# Nanobody design against a Panagrolaimus small ubiquitin-related modifier

An aspartate in an exposed loop is the most distinctive residue of this site: an acidic point beside two arginines, at the edge of a greasy strand surface. The target is the small ubiquitin-related modifier (SUMO) from the nematode Panagrolaimus sp. JU765, and the binder is a nanobody. Everything below, structures and binding effects alike, was predicted by computation, and nothing was measured.

Target sequence: MSENEQKPQNNAEGGGIQAQDYIKLIVVGLDGIEVHFRVKYGASMEKLKKSYCECTGLHVNCFRFLFDGSRFGDEDTPKTLEMEENDVVQTFPELPCCLRCATAMKQK

Starting nanobody: EVQLQASGGGLVQAGGSLRLSCAASRSLSSFYSAGWYRQAPGKQRELVASISRRGNTDYPDSVKGRFAISRDNAENTVYLQMNSLKPEDTAVYYCNTLTSGARYFWGQGTQVTVSS

In silico complex, binder last:
């Protein structure tokens, strides 16, 4: 009986963000173009990096990815980085980009 | 709207130092990050230093150990201390901020010239 009062709030947002939950991240380049991604909170940031490169047609080596002023590794997750909904990932050109990368991303 | 004013450029001999300043029209504590960039003729604009809201910094290898970014929230100013300057550091230097909503605002450039 009294336990129902504590349980009626089946609140998906009541605790912290769970590893299987999705959050939206905004990836922005120096040109100001934003790409919005929904990523699993516990999933590897490698997927975000690859997806961004697919959207831009450039290889992942062409970019430095920063969150909160720091580079992050492929094995990091939104959880380990303590990211929140609508957090921003900055990208910067790392070296002259390889045109080969654009061809590989646009597989026919 | 954010207005940024960069200053402190000039002519310096190799091995010398300069300190660039970037004054912001709004409180720096509201920005995700601030950064300094440079562009030499015929080259792409490149990051030389960034600083986050929490004070985390990042530098490309070409300037690491020689350049230091800092900020003074009381003065609403971001600084770039440039030491051990080389002729290849000659460029127009720009500052920017990244605000909420993933928007960049850029300052006017200041010329840095390093003579041999």
């Amino acid at each position: 009986m009294s336990e129902n009062e504590q349980k009626p709030q089946n609140n998906a947002e009541g605790g912290g963000i769970q590893a299987q939950d999705y959050i939206k991240l905004i990836v922005v380049g120096l040109d100001g173009i934003e790409v919005h991604f929904r990523v699993k909170y516990g999933a590897s940031m490698e997927k975000l990096k690859k997806s961004y490169c697919e959207c831009t047609g450039l290889h992942v080596n062409c970019f430095r990815f920063l969150f909160d002023g720091s580079r992050f590794g492929d094995e990091d997750t939104p959880k380990t980085l303590e990211m929140e909904e609508n957090d921003v990932v900055q990208t910067f050109p790392e070296l002259p980009c390889c045109l080969r990368c654009a061809t590989a991303m646009k597989q026919k | 709207e954010v207005q940024l004013q960069a200053s402190g450029g000039g002519l310096v001999q190799a091995g010398g130092s300069l300190r660039l300043s970037c004054a912001a029209s709004r409180s720096l504590s509201s920005f995700y990050s601030a950064g300094w960039y440079r562009q030499a003729p015929g080259k792409q604009r490149e990051l030389v230093a960034s600083i986050s809201r929490r004070g985390n910094t990042d530098y490309p290898d070409s300037v690491k150990g020689r350049f230091a970014i800092s900020r003074d929230n009381a003065e609403n100013t971001v600084y770039l201390q440039m030491n051990s300057l080389k002729p290849e550091d000659t460029a127009v230097y720009y500052c920017n901020t990244l605000t909420s909503g993933a928007r960049y605002f850029w300052g006017q450039g200041t010329q840095v010239t390093v003579s041999s």

Residues are numbered sequentially along each chain. The aspartate is target D68. In the starting model, binder S52, R54 and N56 (CDR2) all engaged it, while D58 (CDR2) formed salt bridges with target R64 and R71. Binder L98, A102 and Y104 (CDR3) covered the strand surface around target V28, V88 and Q90. Binder Y37, L47 and W106, from the framework, packed on target L30 and F92. This design was the first reference; each step below was compared with the reference of its moment.

1. The binder bearing S50N, L98N and Y104I was predicted to stick to the target worse than the reference. L98 had packed on target V28 and Q90. Y104 had packed on V28 and L30 and hydrogen-bonded to Q90, while S50 only grazed L66. The variant gave no reliable model, so its new contacts are unknown. A likely factor is L98N, which put a polar side chain where a greasy one had covered V28, but the three mutations were not separated. The reference stayed as it was.

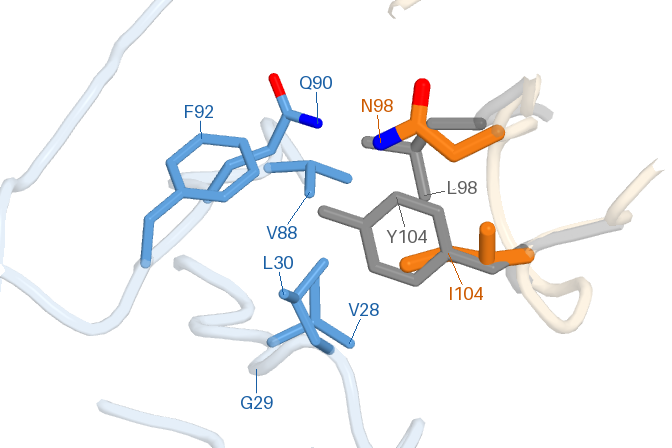
Mutations L98N and Y104I near target V28, G29, L30, V88, Q90 and F92, with the old side chain gray, the new one orange and the target's residues blue. Here and below, any dashes link polar atoms that lie close in one sampled model; the discussion ignores those that don't recur across predictions.

2. Against the target, Y32W, S52E and D58E together made for a worse binder, by prediction. Y32 (CDR1) had packed on target V88 and hydrogen-bonded to D87, S52 had hydrogen-bonded to D68, and D58 had paired with R64 and R71. No trustworthy pose came out for the variant. S52E probably hurt, since it set a negative charge beside the negative D68, though the other two mutations may have contributed. The reference was kept.

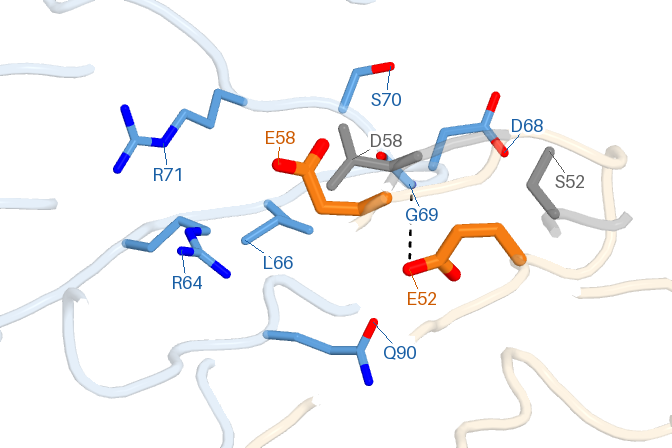
Mutations S52E and D58E near target R64, L66, D68, G69, S70, R71 and Q90.

3. What was modeled in this case was D58Y, and it appeared to enhance binding to the target by a large margin. The aspartate had held salt bridges with target R64 and R71 and packed on L66. The tyrosine gave up both charge pairs, but hydrogen-bonded to R64 and packed on L66 and R71. The broad aromatic ring presumably made up for the lost charge by covering the arginine and the leucine together. D58Y was carried forward into the reference.

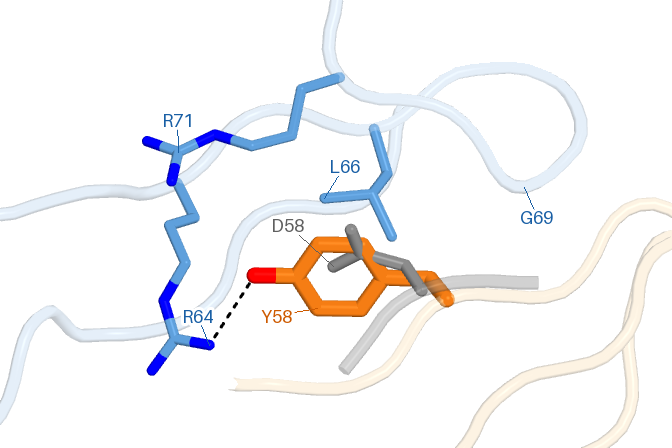
Mutation D58Y beside target R64, L66, G69 and R71.

4. The binder bearing S33V, L98V and A102I was predicted to stick to the target far worse than the reference. S33 (CDR1) lost its hydrogen bond to target Q90 and packed on V88 as valine. V98 also packed on V88, no longer on V28 and Q90, and I102 held no steady contact where alanine had touched E34 and V88. The whole pose shifted: Y58 came off R71, Y37 came off F92, and N56 lost its hydrogen bond to the backbone of D68. New contacts, including a salt bridge from R54 to target E84, did not compensate. Added bulk at 102 may have forced the shift, but the mutations were tested only together. The reference did not change.

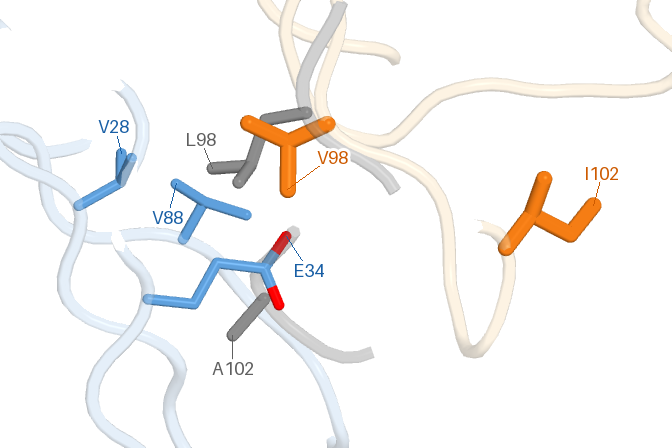
Mutations L98V and A102I near target V28, E34 and V88, with the old binder laid onto the new pose.

5. Against the target, N56Y made for a much worse binder in the prediction. N56 had hydrogen-bonded both to D68 and to its backbone. With tyrosine there, the model settled on no dependable pose, so the fate of those bonds cannot be read directly. The likeliest reason is size: the small amide side chain was replaced by a large ring at a close polar contact. N56 was retained.

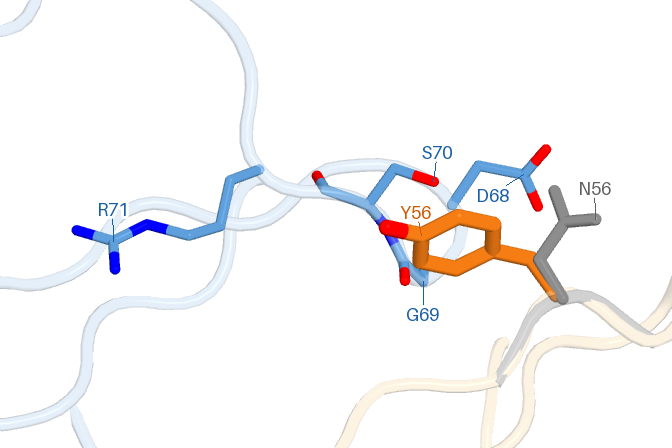
Mutation N56Y near target D68, G69, S70 and R71, laid onto the earlier design's pose.

6. What was modeled here was Y32I, and it appeared to enhance binding to the target. Both side chains packed on target V88. The hydrogen bond to D87 seen in the starting model was already absent from the reference, so the mutation cost no listed contact. Isoleucine, being wholly nonpolar, may simply be a better match for a valine. Y32I joined D58Y in the reference.

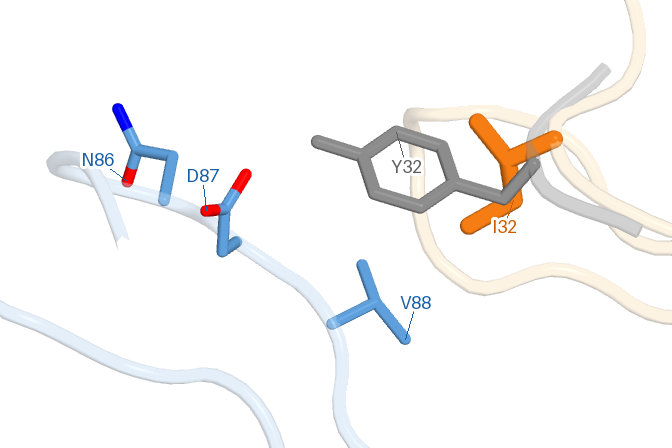
Mutation Y32I near target N86, D87 and V88.

7. The binder bearing Y58W, G101A and A102P was predicted to stick to the target about as well as the reference. W58 kept its packing on target R64 but lost the tyrosine's hydrogen bond there and its packing on L66 and R71. P102 kept the alanine's contacts with V28, E34 and V88 and added I26. A101, like the glycine before it, did little. Gains at 102 may have offset losses at 58, though the combination cannot show this. None of the three was carried forward.

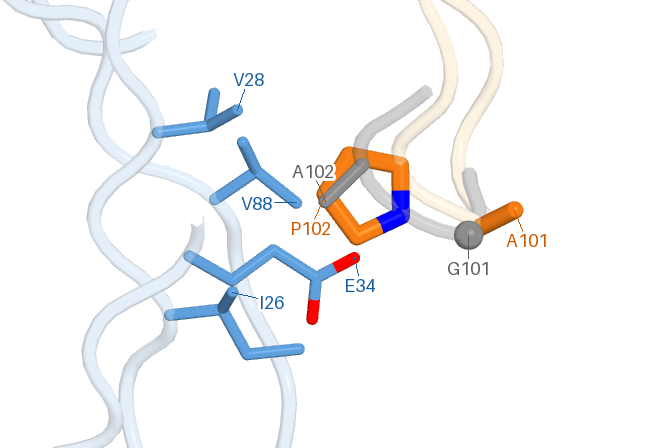
Mutations G101A and A102P near target I26, V28, E34 and V88.

8. Against the target, L98Y made for a far worse binder, according to the prediction. The leucine had packed on target V28 and Q90; the tyrosine variant yielded no pose worth interpreting. Tyrosine is larger and carries a polar hydroxyl, and either feature could have been unwelcome at this position. L98 stayed in the reference.

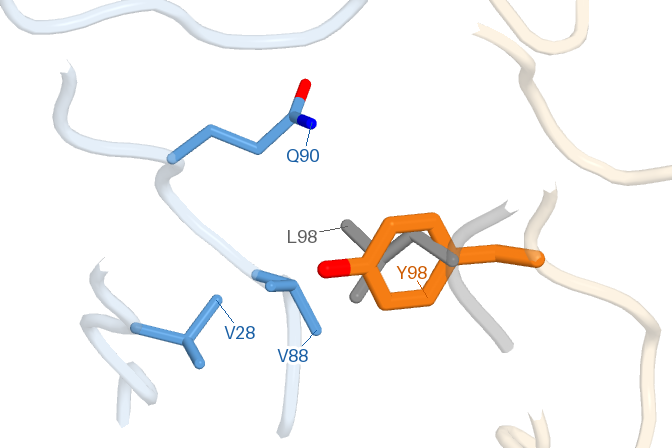
Mutation L98Y near target V28, V88 and Q90, laid onto the earlier design's pose.

9. What was modeled in this case was R53K, and it appeared to leave binding to the target unaffected. Neither the arginine nor the lysine at this CDR2 position had a steady contact with the target. The swap also preserved the positive charge, so a neutral result is unsurprising. The reference kept R53.

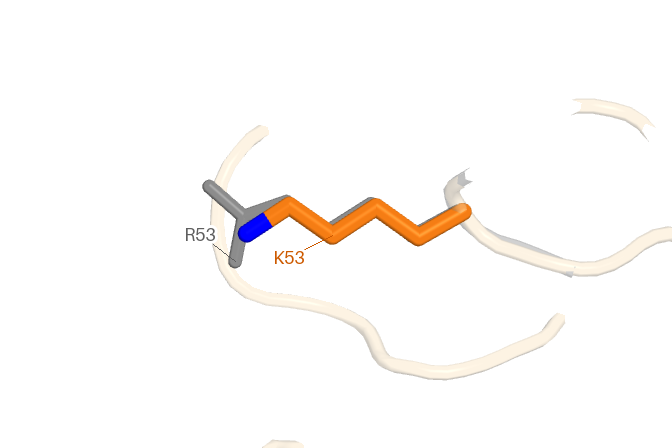
Mutation R53K, with no target residue close enough to be drawn.

10. The binder bearing Y58L was predicted to stick to the target far worse than the reference. Tyrosine had hydrogen-bonded to target R64 and packed on R64, L66 and R71; leucine held only L66. The loss of both arginine contacts probably explains the drop, as leucine has neither an aromatic ring nor a hydroxyl to offer them. Y58 was kept.

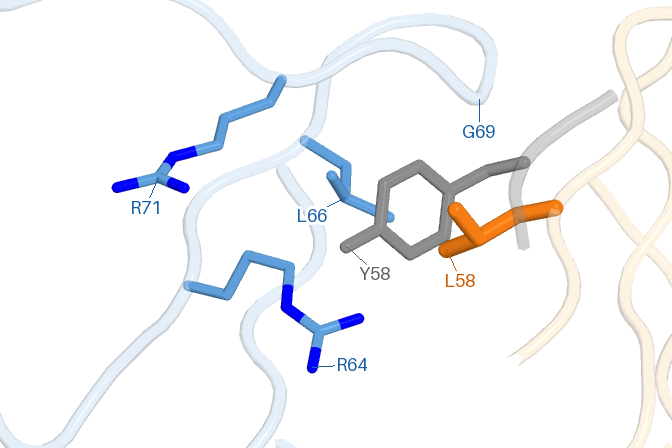
Mutation Y58L near target R64, L66, G69 and R71.

11. Against the target, S50T, R53K and G101R together made for a better binder, as predicted. T50 grazed F92 as well as L66, K53 still touched nothing steadily, and R101 stayed only at the margin of E34. Elsewhere, S52 gained a hydrogen bond to the backbone of D68. R53K had been neutral alone in step 9, so the benefit more likely involved S50T, G101R or both, but these small contact changes do not settle it. All three mutations entered the reference, alongside D58Y and Y32I.

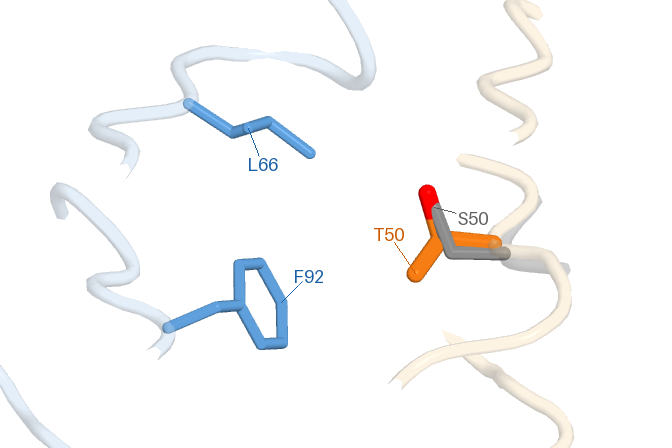
Mutation S50T near target L66 and F92.

12. What was modeled here was R54Y, and it appeared to impair binding to the target. R54 had packed on D68 and formed a salt bridge with it. Y54 still packed there but, being uncharged, could not replace the salt bridge. S52 also lost its hydrogen bond to the backbone of D68, while A102 gained packing on I26. The missing charge pair is the plainest explanation. R54 remained.

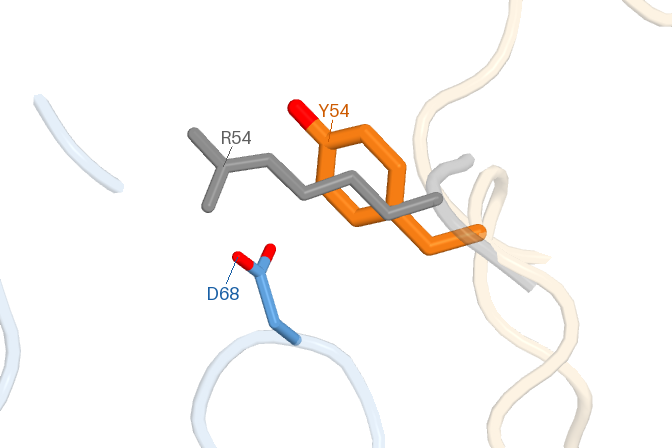
Mutation R54Y beside target D68.

13. The binder bearing Y58I, A102G and Y104F was predicted to stick to the target far worse than the reference. I58 lost target R64 and R71, G102 had only marginal contacts, and F104 lost the hydrogen bond to Q90 along with the packing on L30. The pose moved, and I32 came off V88 while R54 lost its salt bridge with D68. Phenylalanine lacks the hydroxyl of tyrosine, which fits the lost bond to Q90, but no single mutation can be blamed. The reference was unchanged.

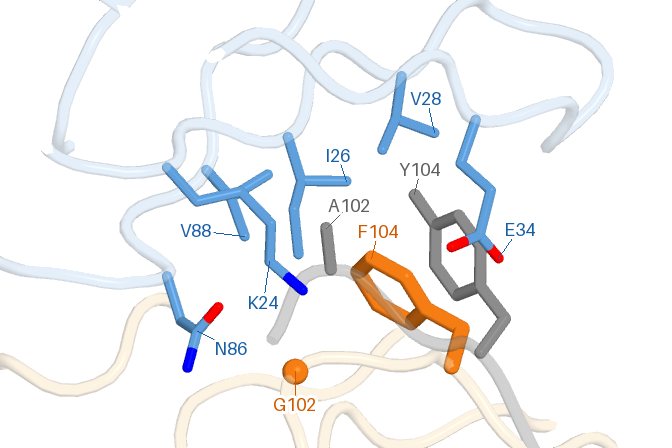
Mutations A102G and Y104F near target K24, I26, V28, E34, N86 and V88, with the old binder laid onto the new pose.

14. Against the target, T50I made for an essentially unchanged binder, by prediction. Threonine had only grazed L66 and F92, whereas isoleucine packed on F92. The extra greasy contact seems to have been too small, or too costly elsewhere, to matter. T50 was kept.

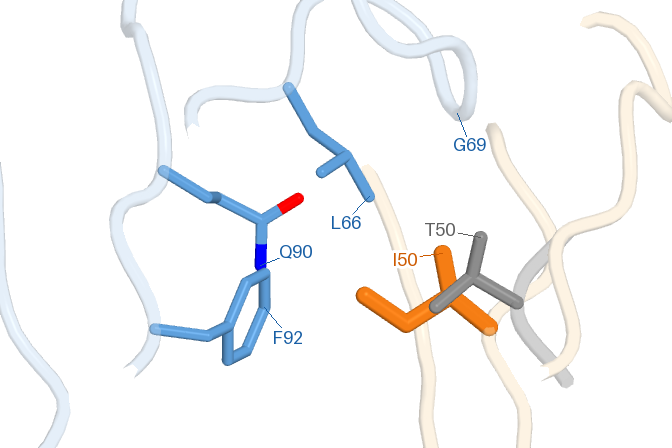
Mutation T50I near target L66, G69, Q90 and F92.

15. What was modeled in this case was L98S, and it appeared to impair binding to the target severely. In this reference L98 packed on Q90. The serine variant gave no pose that could be relied on. Serine is small and polar, so it probably could not supply the leucine's nonpolar bulk. L98 stayed.

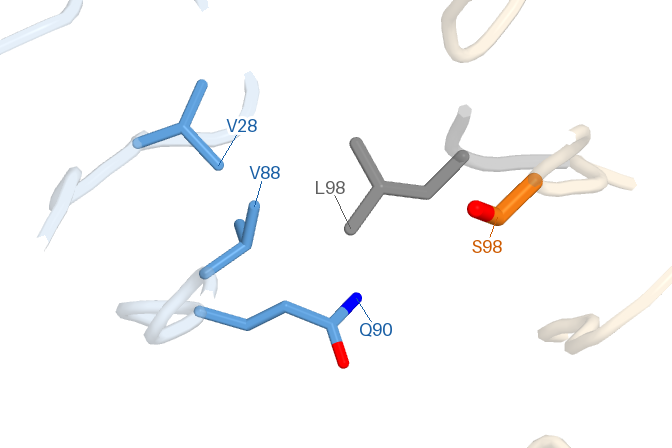
Mutation L98S near target V28, V88 and Q90, laid onto the earlier design's pose.

16. The binder bearing Y58V was predicted to stick to the target far worse than the reference. Valine kept the packing on L66 but lost R64 and R71, and N56 lost its hydrogen bond to D68. As with leucine, a short aliphatic side chain seems unable to cover the arginines. Y58 was retained.

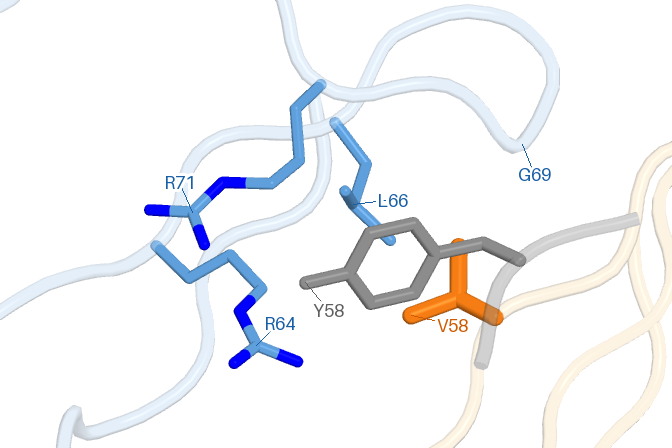
Mutation Y58V near target R64, L66, G69 and R71.

The best design overall was therefore the reference set at step 11, carrying Y32I, S50T, R53K, D58Y and G101R. It was predicted to bind far better than the starting nanobody, with a confidently modeled interface.

Final nanobody: EVQLQASGGGLVQAGGSLRLSCAASRSLSSFISAGWYRQAPGKQRELVATISKRGNTYYPDSVKGRFAISRDNAENTVYLQMNSLKPEDTAVYYCNTLTSRARYFWGQGTQVTVSS

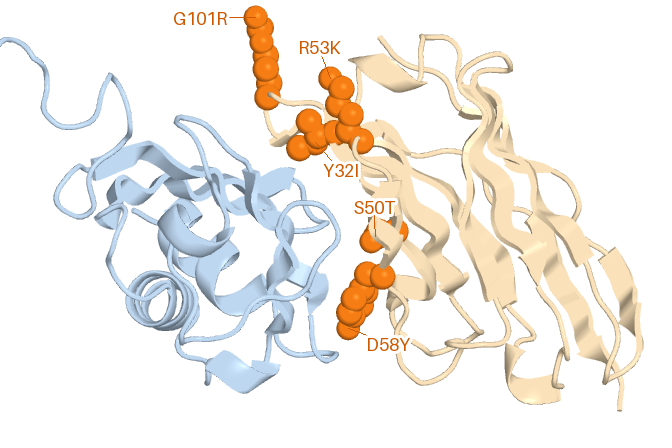
The whole final complex, with the target pale blue, the binder pale orange and the side chains that differ from the start shown as orange spheres.

**What this target wants from a binder**

The predictions favor a broad aromatic side chain at binder position 58, over target R64, L66 and R71. Tyrosine was best; tryptophan was tolerated in company, while leucine and valine alone were far worse, and isoleucine failed in a combination. Around D68, they favor keeping N56 and a positive charge at 54, and avoiding a large ring at 56. An acid at 52 is suspect, though it was tested only alongside other mutations.

On the strand surface, position 98 wants leucine: tyrosine and serine each failed alone, and asparagine and valine failed in combinations. At 32, isoleucine over V88 was favored above tyrosine. Y104, with its bond to Q90, and a compact residue at 102 look worth keeping, but changes there were never tested alone. Positions 50 and 53 appear more forgiving, although the benefit of step 11 cannot be assigned to one mutation. Framework residues Y37, L47 and W106 pack on L30 and F92 and were never varied, so their importance is only presumed.